# An antibody Fv on a PqqD-family chaperone, mutation by mutation

Let's begin with the surface that the binder covers. It is mostly helical, with a few loop residues at its edges, and it mixes greasy patches with charged and polar side chains. It belongs to a PqqD family peptide modification chaperone from Alphaproteobacteria, possibly one domain of the full protein. The binder is an antibody Fv, a VH and a VL domain.

Everything shown here, structures and outcomes alike, is computed; none of it has been measured.

Target: MTEFFSFVSKAEKIRCRPEEAGNHLLYNPRTDLLHIVDLRGKQIFDLCDGRAIDDVVREGCALFEGTASTVAAQQVLDFLCALKRRDLVVMR

Starting Fv, VH then VL: VH: QVQLQESGPGLVKPSQTLSLTCTVSGYSKSGVIDWNWIRQHPGKGLEWIGYIDFDGNTYYNPSLKSRVTISRDTSKNQFSLKLSSVTAADTAVYYCARNYYRNLYWGQGTLVTVSS VL: DVVMTQSPLSLPVTLGQPASISCRSSQSLIDYFGINSLEWFQQRPGQSPRLLIYGASDRISGVPDRFSGSGSGTDFTLKISRVEAEDVGVYYCYQRLNSIFTFGQGTKLEIK

The two are predicted to dock like this:
Amino acid sequence: MTEFFSFVSKAEKIRCRPEEAGNHLLYNPRTDLLHIVDLRGKQIFDLCDGRAIDDVVREGCALFEGTASTVAAQQVLDFLCALKRRDLVVMR
Amino acid sequence: QVQLQESGPGLVKPSQTLSLTCTVSGYSKSGVIDWNWIRQHPGKGLEWIGYIDFDGNTYYNPSLKSRVTISRDTSKNQFSLKLSSVTAADTAVYYCARNYYRNLYWGQGTLVTVSS
Amino acid sequence: DVVMTQSPLSLPVTLGQPASISCRSSQSLIDYFGINSLEWFQQRPGQSPRLLIYGASDRISGVPDRFSGSGSGTDFTLKISRVEAEDVGVYYCYQRLNSIFTFGQGTKLEIK
Repeated sequence: MTEFFSFVSKAEKIRCRPEEAGNHLLYNPRTDLLHIVDLRGKQIFDLCDGRAIDDVVREGCALFEGTASTVAAQQVLDFLCALKRRDLVVMR
Repeated sequence: QVQLQESGPGLVKPSQTLSLTCTVSGYSKSGVIDWNWIRQHPGKGLEWIGYIDFDGNTYYNPSLKSRVTISRDTSKNQFSLKLSSVTAADTAVYYCARNYYRNLYWGQGTLVTVSS
Repeated sequence: DVVMTQSPLSLPVTLGQPASISCRSSQSLIDYFGINSLEWFQQRPGQSPRLLIYGASDRISGVPDRFSGSGSGTDFTLKISRVEAEDVGVYYCYQRLNSIFTFGQGTKLEIK
């Protein structure tokens, strides 16, 4: 992974369906895999509209009440990386 | 591509302040970056010293917290470590490391000896 | 503080033999999103450390597939399926779950 990624957007054709307790199912037709994210994860995924990764991280940190911003930022970045690995987002 | 270079005195007298600067080159983007200092005592393992984050918040190893200051100068692409009241126990190789995403890019390290 | 404990601290191995390094944390390293905030670093003699594995099991691009990481929560393992001469060095586990980050003591891998 390079340090030069600046922007993140949802990958094409990802399907999303709401579930109980704010959970959401994300389906990737290219991998034929289903992924469950909670409300916070869905909110971060929705921020991935081509905006700067820095903005996604800052806005994602606001979703973590009572957590130090450095820790929250690390978890948002780790989550974005997990989404990228699953081909749910693209980074450029 | 990204390169980090530690600079500062290699010899510091006891009770003085150890001061190191890390210069970052090949850096082309602003972003969420953690600026770390890590040290390695002779023949021993790695010890995390602390970092300054993208908002300017600092977090330090509790064993060093009272003596450590990490700061940054984004206009010069530099960040620095100050460790006060040093003793021989602070003799180590000091590394700067920049984290962007999970890539922790390490400098080459610089030996600092604390000796009378 | 999260304490990271590695074993063994010294690991002599014959070329081509497998190697296994254990890391145990004093508390779970699973973050909010279910990801282990556990990394493995390699430090070759005379060099700066380099990242091998993140998220407990994910290889960094360019790291040979003979390296694998496993485990979750508090117990983690780094395995080298067939040790090569270039694998000599010290291996560290490293946690980044909380605002205070910690390394294990290191495991020195040597060829017999």

Numbers run sequentially along each chain, not in an antibody scheme. Binder residues carry a VH or VL label; residues without one belong to the target.

In the starting model, VL Phe33 in CDR-L1 sits among Arg40, Ile44, Phe64, Gln75 and Phe79. Beside it, VL Tyr32 hydrogen-bonds to Asp38. VH Arg102 in CDR-H3 forms a salt bridge with Asp78, and VL Asp58 in CDR-L2 forms one with Arg85. VH CDR-H2 reaches Arg58, Ala68 and Thr70. Each design below is compared with the running best, which at first is this starting Fv.

## VH Tyr101 to valine, VL Phe33 to leucine

Our first design puts valine in place of VH Tyr101 and leucine in place of VL Phe33. The pair is predicted to be strongly harmful, so the starting Fv remains the running best. Before the change, VH Tyr101 in CDR-H3 lies against Leu77, and VL Phe33 fills the patch just described. Afterwards the model settles on no reliable binding arrangement, so there are no new contacts to read. Both mutations trade an aromatic ring for a smaller aliphatic chain, and lost contact area is a plausible reason. The pair cannot say which loss matters more.

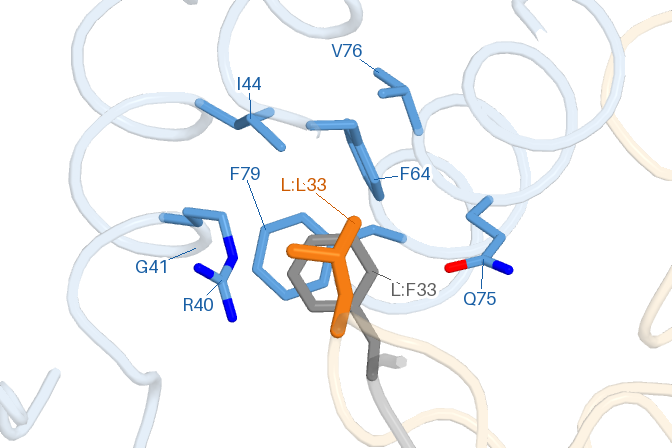
Leucine in place of VL Phe33, with the old side chain in gray, the new one in orange and target residues, including Arg40, Ile44, Phe64 and Phe79, in blue. These views use one predicted model apiece and draw its polar contacts as dashes; the text counts only contacts that most of the models share.

## VL Phe33 to arginine

Now arginine stands in place of VL Phe33, with nothing else changed. This mutation, too, is predicted to be strongly harmful, and the running best stays put. The phenylalanine touches Ile44, Phe64 and Phe79, with Arg40 close by. With arginine, the model again finds no dependable pose. A likely reason is charge: arginine brings a positive group to a largely greasy patch that already has a positive neighbour in Arg40.

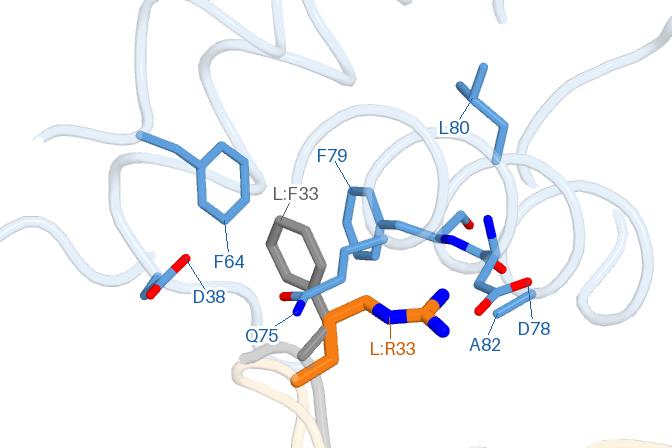
Arginine in place of VL Phe33, laid onto the earlier design's pose, near Asp38, Phe64, Gln75, Asp78 and Phe79.

## VL Phe33 to leucine, VL Arg96 to glutamate

Here leucine takes the place of VL Phe33 once more, this time with glutamate in place of VL Arg96 in CDR-L3. Together they are predicted to be strongly harmful, and we keep the running best. VL Arg96 makes only slight contact with Gln74 at this stage, whereas VL Phe33 is surrounded by target side chains. The new model offers no trustworthy contacts. Leucine's smaller, non-aromatic side chain may fill the patch poorly, but the glutamate could also contribute.

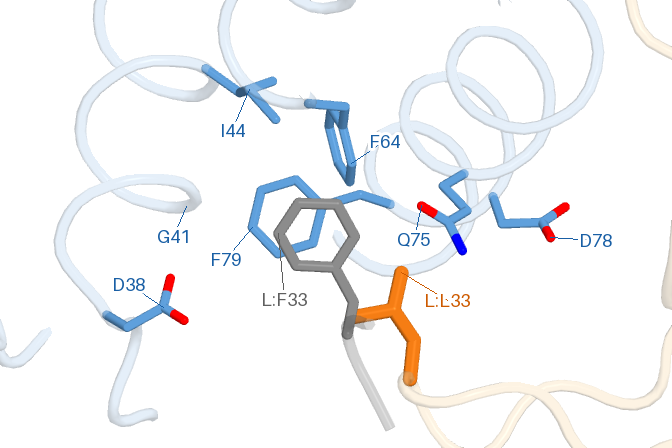
Leucine in place of VL Phe33, near Asp38, Ile44, Phe64, Gln75 and Phe79.

## VH Ser30 to lysine, VL Asp31 to tryptophan

This design has lysine in place of VH Ser30, in CDR-H1, and tryptophan in place of VL Asp31, in CDR-L1. The outcome is predicted to be strongly harmful, so neither mutation is carried forward. On paper each has some appeal: lysine could complement nearby Asp54, and losing VL Asp31 removes a negative charge close to Asp78. Yet no confident arrangement emerges. The contacts do not explain why, although tryptophan's bulk is one possible problem.

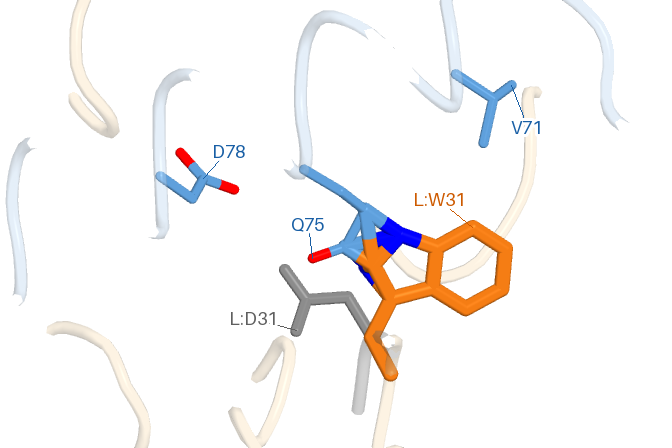
Tryptophan in place of VL Asp31, near Val71, Gln75 and Asp78.

## VH Gly31 to serine

Next comes serine in place of VH Gly31, in CDR-H1. It is predicted to be helpful, by a plain margin, and becomes the running best. Glycine only brushes Asp54. Serine's side chain hydrogen-bonds to both Asp54 and Arg58, and its backbone also bonds to Asp54. The probable reason is simple: glycine has no side chain to offer these two charged residues, while serine adds a small polar one.

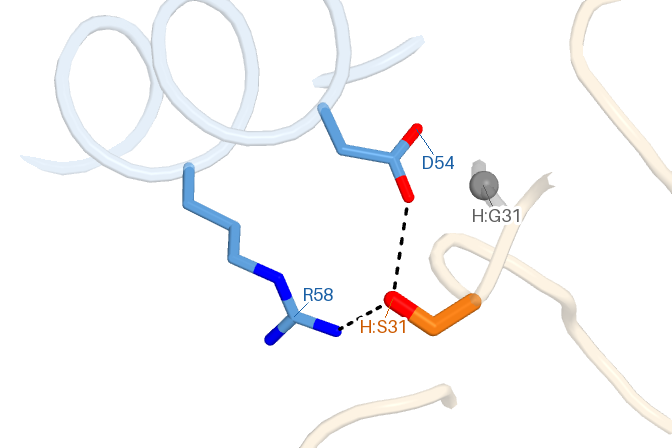
Serine in place of VH Gly31, near Asp54 and Arg58.

## VL Arg96 to serine, VL Asn98 to threonine

Two CDR-L3 mutations arrive together: serine in place of VL Arg96 and threonine in place of VL Asn98. The pair is predicted to be strongly helpful and is carried forward as the running best. In the previous model, VL Arg96 hydrogen-bonds to Thr70 and Gln74. The serine gives up Thr70 but holds Gln74 through both its side chain and its backbone. At position 98, old and new residues alike just graze Val71. Elsewhere, VH Val32 now meets Val57. A short polar side chain may suit Gln74 well, but the two mutations have not been separated.

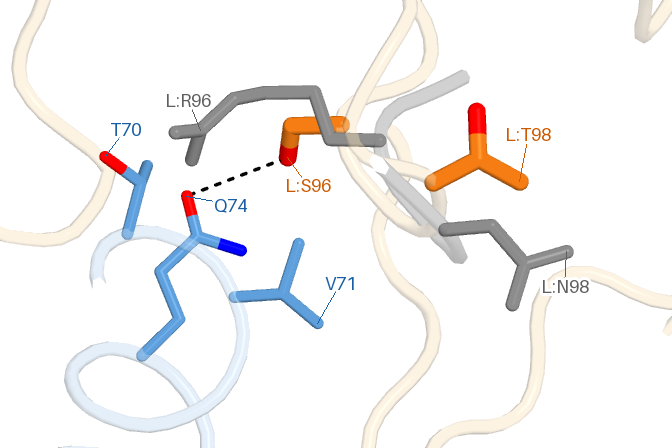
Serine in place of VL Arg96 and threonine in place of VL Asn98, near Thr70, Val71 and Gln74.

## VL Tyr32 to phenylalanine, VL Ser96 to alanine

Phenylalanine now replaces VL Tyr32, and alanine replaces VL Ser96. This combination is predicted to be strongly harmful; the running best does not change. Phenylalanine keeps its contacts with Arg40 and Phe64 and its backbone hydrogen bond to Gln75, but loses Asp38. Alanine loses both hydrogen bonds to Gln74. CDR-H3 shifts as well: VH Tyr101 gives up its hydrogen bond to Asp78, and VH Tyr100 leaves Leu77. Both mutations remove a hydroxyl, so lost polar contact is the natural suspicion, with the blame undivided.

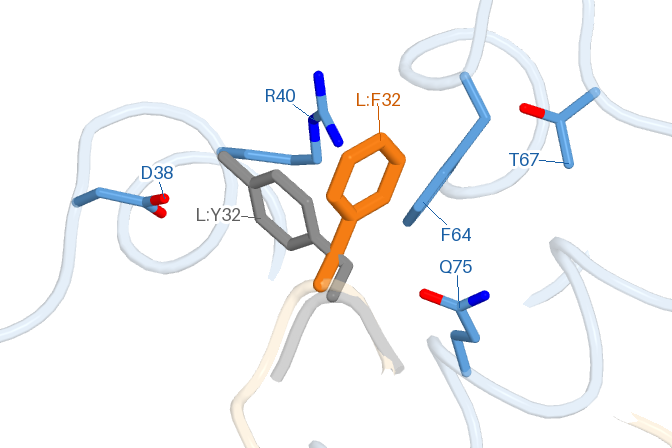
Phenylalanine in place of VL Tyr32, near Asp38, Arg40, Phe64 and Gln75.

## VH Tyr101 to tryptophan

We return to CDR-H3, with tryptophan in place of VH Tyr101. The mutation is predicted to be harmless, neither gaining nor losing ground, and the running best is retained. In that design the tyrosine touches Met1, Gln74, Leu77, Asp78 and Cys81, and hydrogen-bonds to Asp78. Tryptophan keeps that hydrogen bond and the contacts with Gln74, Leu77 and Cys81, though it leaves Met1. Presumably another large aromatic side chain with polar capacity does much the same job here.

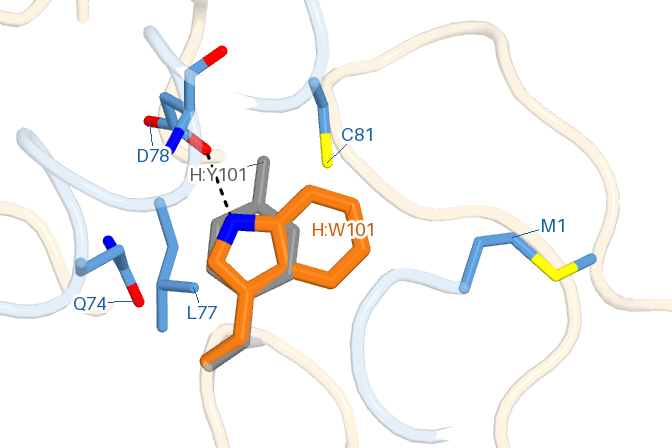
Tryptophan in place of VH Tyr101, near Met1, Gln74, Leu77, Asp78 and Cys81.

## VL Tyr54 to leucine, VL Leu97 to lysine

Consider leucine in place of VL Tyr54, a framework residue, alongside lysine in place of VL Leu97 in CDR-L3. As a pair they are predicted to be neutral, and the running best holds. VL Tyr54 rests on Met1, and leucine loses that contact. Position 97 grazes Val71 before and after. Meanwhile, VH Arg102 gains contact with Gln74, and VL Tyr32 with Gln75. These sites may be peripheral enough to tolerate change, though opposing effects could also cancel.

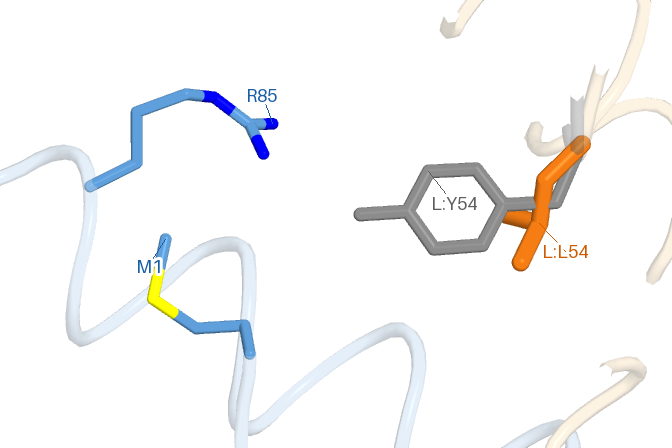
Leucine in place of VL Tyr54, near Met1 and Arg85.

## VH Ser30 to tyrosine

At VH Ser30, tyrosine now takes serine's place. Alone, this mutation is predicted to be harmful, and it is not kept. Serine hydrogen-bonds to Asp54. Tyrosine's side chain instead bonds to the backbone of Thr2, Glu3 and Phe5 and lies against Glu3. That looks generous, but other contacts disappear: VH Tyr100 loses its hydrogen bond to Thr2, VH Val32 leaves Arg58, and VH Tyr101 leaves Gln74. The larger side chain probably disturbs its neighbours more than its own bonds repay.

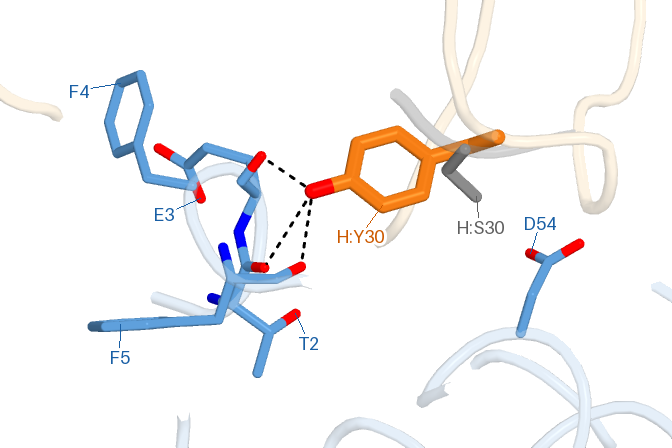
Tyrosine in place of VH Ser30, near Thr2, Glu3, Phe5 and Asp54.

## VH Phe54 to leucine, VH Tyr101 to glycine

This design combines leucine in place of VH Phe54, in CDR-H2, with glycine in place of VH Tyr101. It is predicted to be strongly harmful, leaving the running best in place. VH Phe54 sits against Ser69 and Ala73; leucine keeps no lasting contact there. Glycine has only faint contact with Gln74, Leu77 and Asp78. The whole pose moves, and VH Ser31 loses its side-chain hydrogen bonds to Asp54 and Arg58. New bonds from VH Asp34 to Gln74 and from the backbone of VH Arg102 to Asp78 evidently do not compensate. Losing two aromatic rings at once is a reasonable explanation, but their shares are unknown.

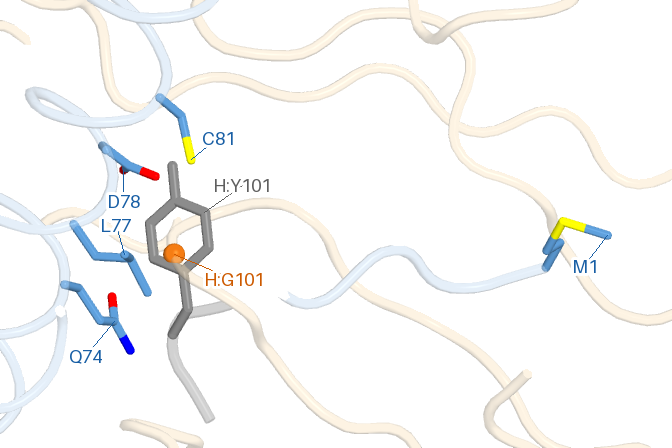
Glycine in place of VH Tyr101, near Met1, Gln74, Leu77, Asp78 and Cys81.

## VL Tyr32 to phenylalanine

Here phenylalanine replaces VL Tyr32 by itself. It is predicted to be harmful, by a plain rather than a large margin, so the tyrosine stays. This is a clean comparison. Contacts with Asp38, Arg40 and Phe64 survive, as does the backbone hydrogen bond to Gln75. What goes is the side-chain hydrogen bond to Asp38. The missing hydroxyl is therefore the likely cause: an acidic partner is left without its polar contact.

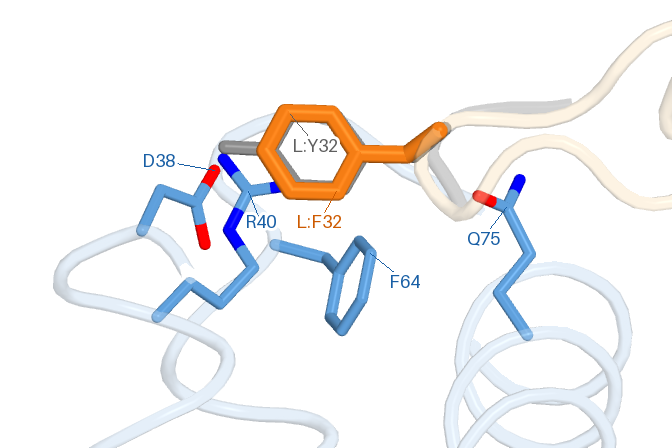
Phenylalanine in place of VL Tyr32 as a single mutation, near Asp38, Arg40, Phe64 and Gln75.

## VL Asp58 to glutamate

In CDR-L2, glutamate goes in place of VL Asp58. The change is predicted to make no real difference, and the running best carries on. Aspartate forms a salt bridge with Arg85. Glutamate has the same charge on a longer side chain, yet holds no stable contact with the target in the model. The salt bridge may therefore contribute little to the predicted binding.

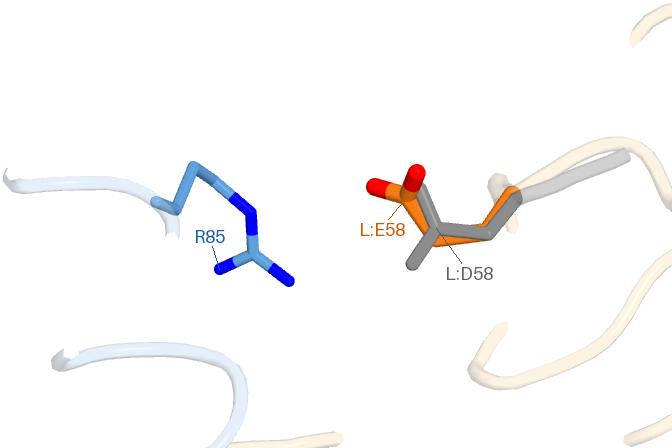
Glutamate in place of VL Asp58, near Arg85.

## VH Phe54 to histidine, VL Tyr32 to threonine

Histidine in place of VH Phe54 joins threonine in place of VL Tyr32. The two together are predicted to be strongly harmful, and both are left behind. Histidine loses Ser69 and Ala73. Threonine hydrogen-bonds to Arg40 and still touches Phe64, but gives up Asp38 and the backbone bond to Gln75. VH Asp53 gains a hydrogen bond to Ser69, while VH Ser31 loses bonds to Asp54 and Arg58. Threonine is much smaller than tyrosine and has no ring, which may leave its site underfilled; histidine's share cannot be separated.

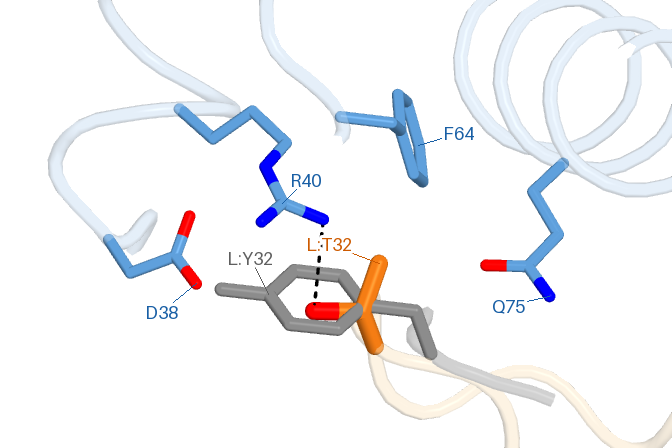
Threonine in place of VL Tyr32, near Asp38, Arg40, Phe64 and Gln75.

## VH Tyr51 to tryptophan

Also in CDR-H2, tryptophan replaces VH Tyr51. This single mutation is predicted to be strongly harmful, and the running best survives it. The contacts offer little warning. Tyrosine lies against Thr70, and so does tryptophan; VH Arg102 even gains contact with Gln74. Tryptophan's extra size may fit badly, but the listed contacts do not explain the scale of the loss.

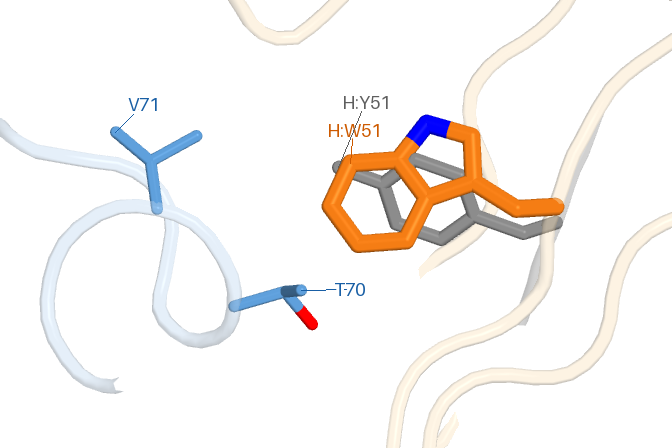
Tryptophan in place of VH Tyr51, near Thr70 and Val71.

## VH Tyr100 to aspartate

Aspartate now stands in place of VH Tyr100, in CDR-H3. It is predicted to be strongly harmful, and the tyrosine is kept. VH Tyr100 hydrogen-bonds to Thr2 and lies against Glu3 and Leu77. Aspartate manages only a faint touch on Leu77. VH Tyr101 turns to Thr70 and loses its hydrogen bond to Asp78. A small, negative side chain is probably a poor substitute for an aromatic one beside acidic Glu3 and greasy Leu77.

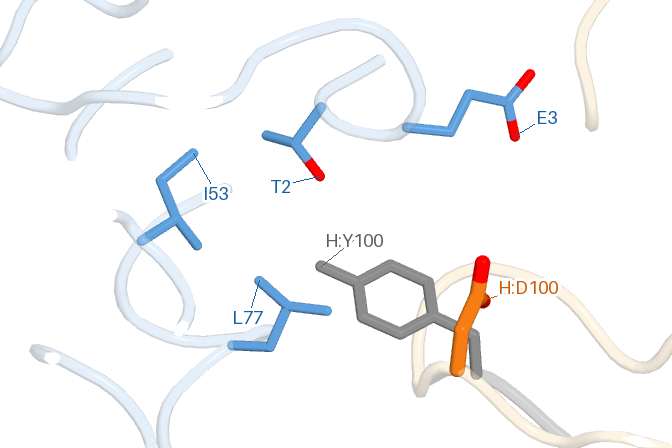
Aspartate in place of VH Tyr100, near Thr2, Glu3, Ile53 and Leu77.

## VH Phe54 to serine, VL Leu97 to valine

Next, serine takes the place of VH Phe54 and valine that of VL Leu97. The pair is predicted to be strongly harmful, so the running best is unchanged. Serine has no steady partner where phenylalanine met Ser69 and Ala73. Valine grazes Val71 just as leucine did. VH Asp53 picks up a hydrogen bond to Ser69, but VH Ser31 loses its side-chain bond to Asp54, and VH Val32 leaves Asp54 and Arg58. The visible losses are mostly on the VH side, which hints at the missing aromatic bulk without proving it.

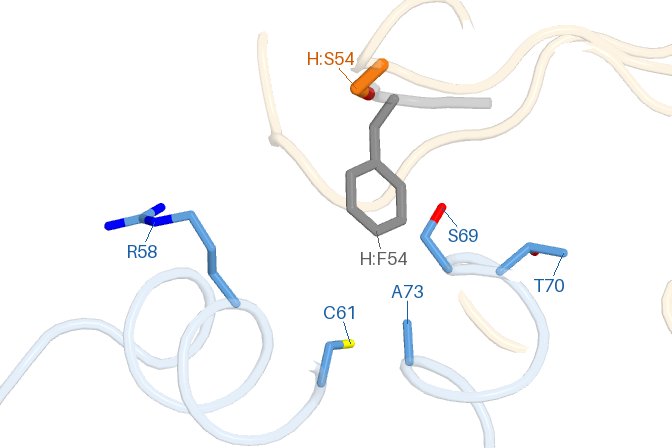
Serine in place of VH Phe54, near Arg58, Ser69, Thr70 and Ala73.

## VH Val32 to leucine, VL Asp31 to glycine

This design places leucine at VH Val32, in CDR-H1, and glycine at VL Asp31, in CDR-L1. The pair is predicted to be helpful, by a plain margin, and becomes the running best. Leucine touches the same residues as valine: Asp54, Val57 and Arg58. Glycine barely meets Gln75, but it removes the negative charge near Asp78, and neighbouring VL Tyr32 gains contact with Gln75. Relief from like charges is a plausible reason, though leucine's larger greasy side chain could also help.

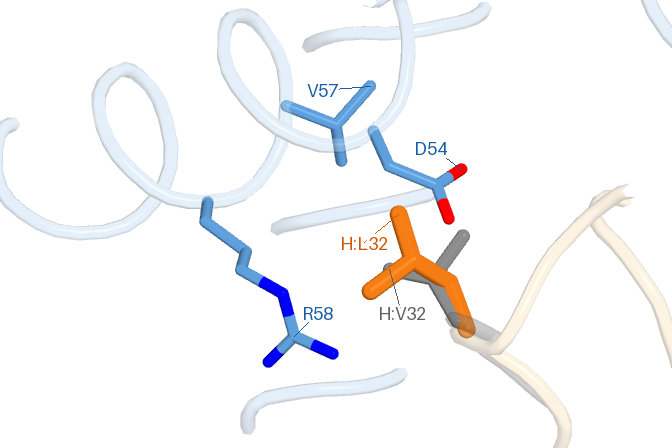
Leucine in place of VH Val32, near Asp54, Val57 and Arg58.

## The overall best design

That last design is the overall best. It carries serine at VH 31, leucine at VH 32, glycine at VL 31, serine at VL 96 and threonine at VL 98, and is predicted to be far better than the starting Fv.

Best Fv, VH then VL: VH: QVQLQESGPGLVKPSQTLSLTCTVSGYSKSSLIDWNWIRQHPGKGLEWIGYIDFDGNTYYNPSLKSRVTISRDTSKNQFSLKLSSVTAADTAVYYCARNYYRNLYWGQGTLVTVSS VL: DVVMTQSPLSLPVTLGQPASISCRSSQSLIGYFGINSLEWFQQRPGQSPRLLIYGASDRISGVPDRFSGSGSGTDFTLKISRVEAEDVGVYYCYQSLTSIFTFGQGTKLEIK

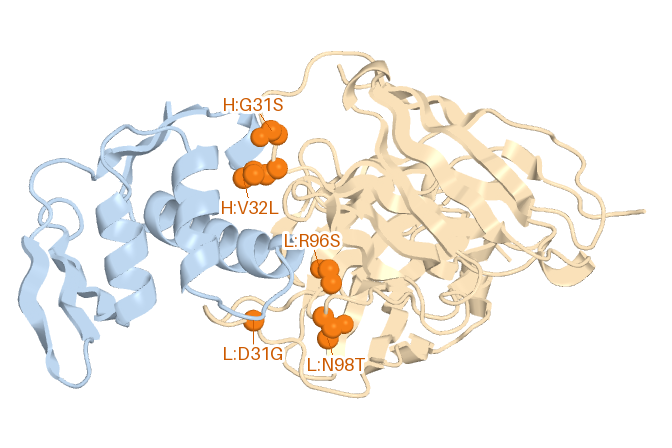
The whole final complex, with the target in pale blue, the binder in pale orange and the side chains that differ from the start as orange spheres.

## What this target wants from a binder

The predictions favor aromatic side chains at the core of the interface. VL Phe33 belongs in the patch around Ile44, Phe64 and Phe79: arginine alone is predicted to be strongly harmful, and leucine fares no better in two pairs. VL Tyr32 needs its ring and, it seems, its hydroxyl for Asp38.

On VH, Tyr100 should not become a small acid. Position 101 accepts tyrosine or tryptophan, while valine and glycine appear only in harmful pairs. Phe54 looks important too, since leucine, histidine and serine all coincide with large predicted losses, though never alone. Tyr51 should stay: even tryptophan is predicted to be strongly harmful there.

Around Asp54 and Arg58, small polar residues suit VH 30 and 31, with a greasy valine or leucine at VH 32. Tyrosine at VH 30 is best avoided. Serine at VL 96 can hold Gln74, and glycine at VL 31 avoids crowding Asp78 with negative charge, but both gains came in pairs and remain provisional.

The edge is more forgiving. Glutamate at VL 58 is predicted to be harmless, as is the joint change at VL 54 and 97. The predictions favor keeping the aromatic core, matching the polar rim with small side chains, and keeping charge out of the greasy patch.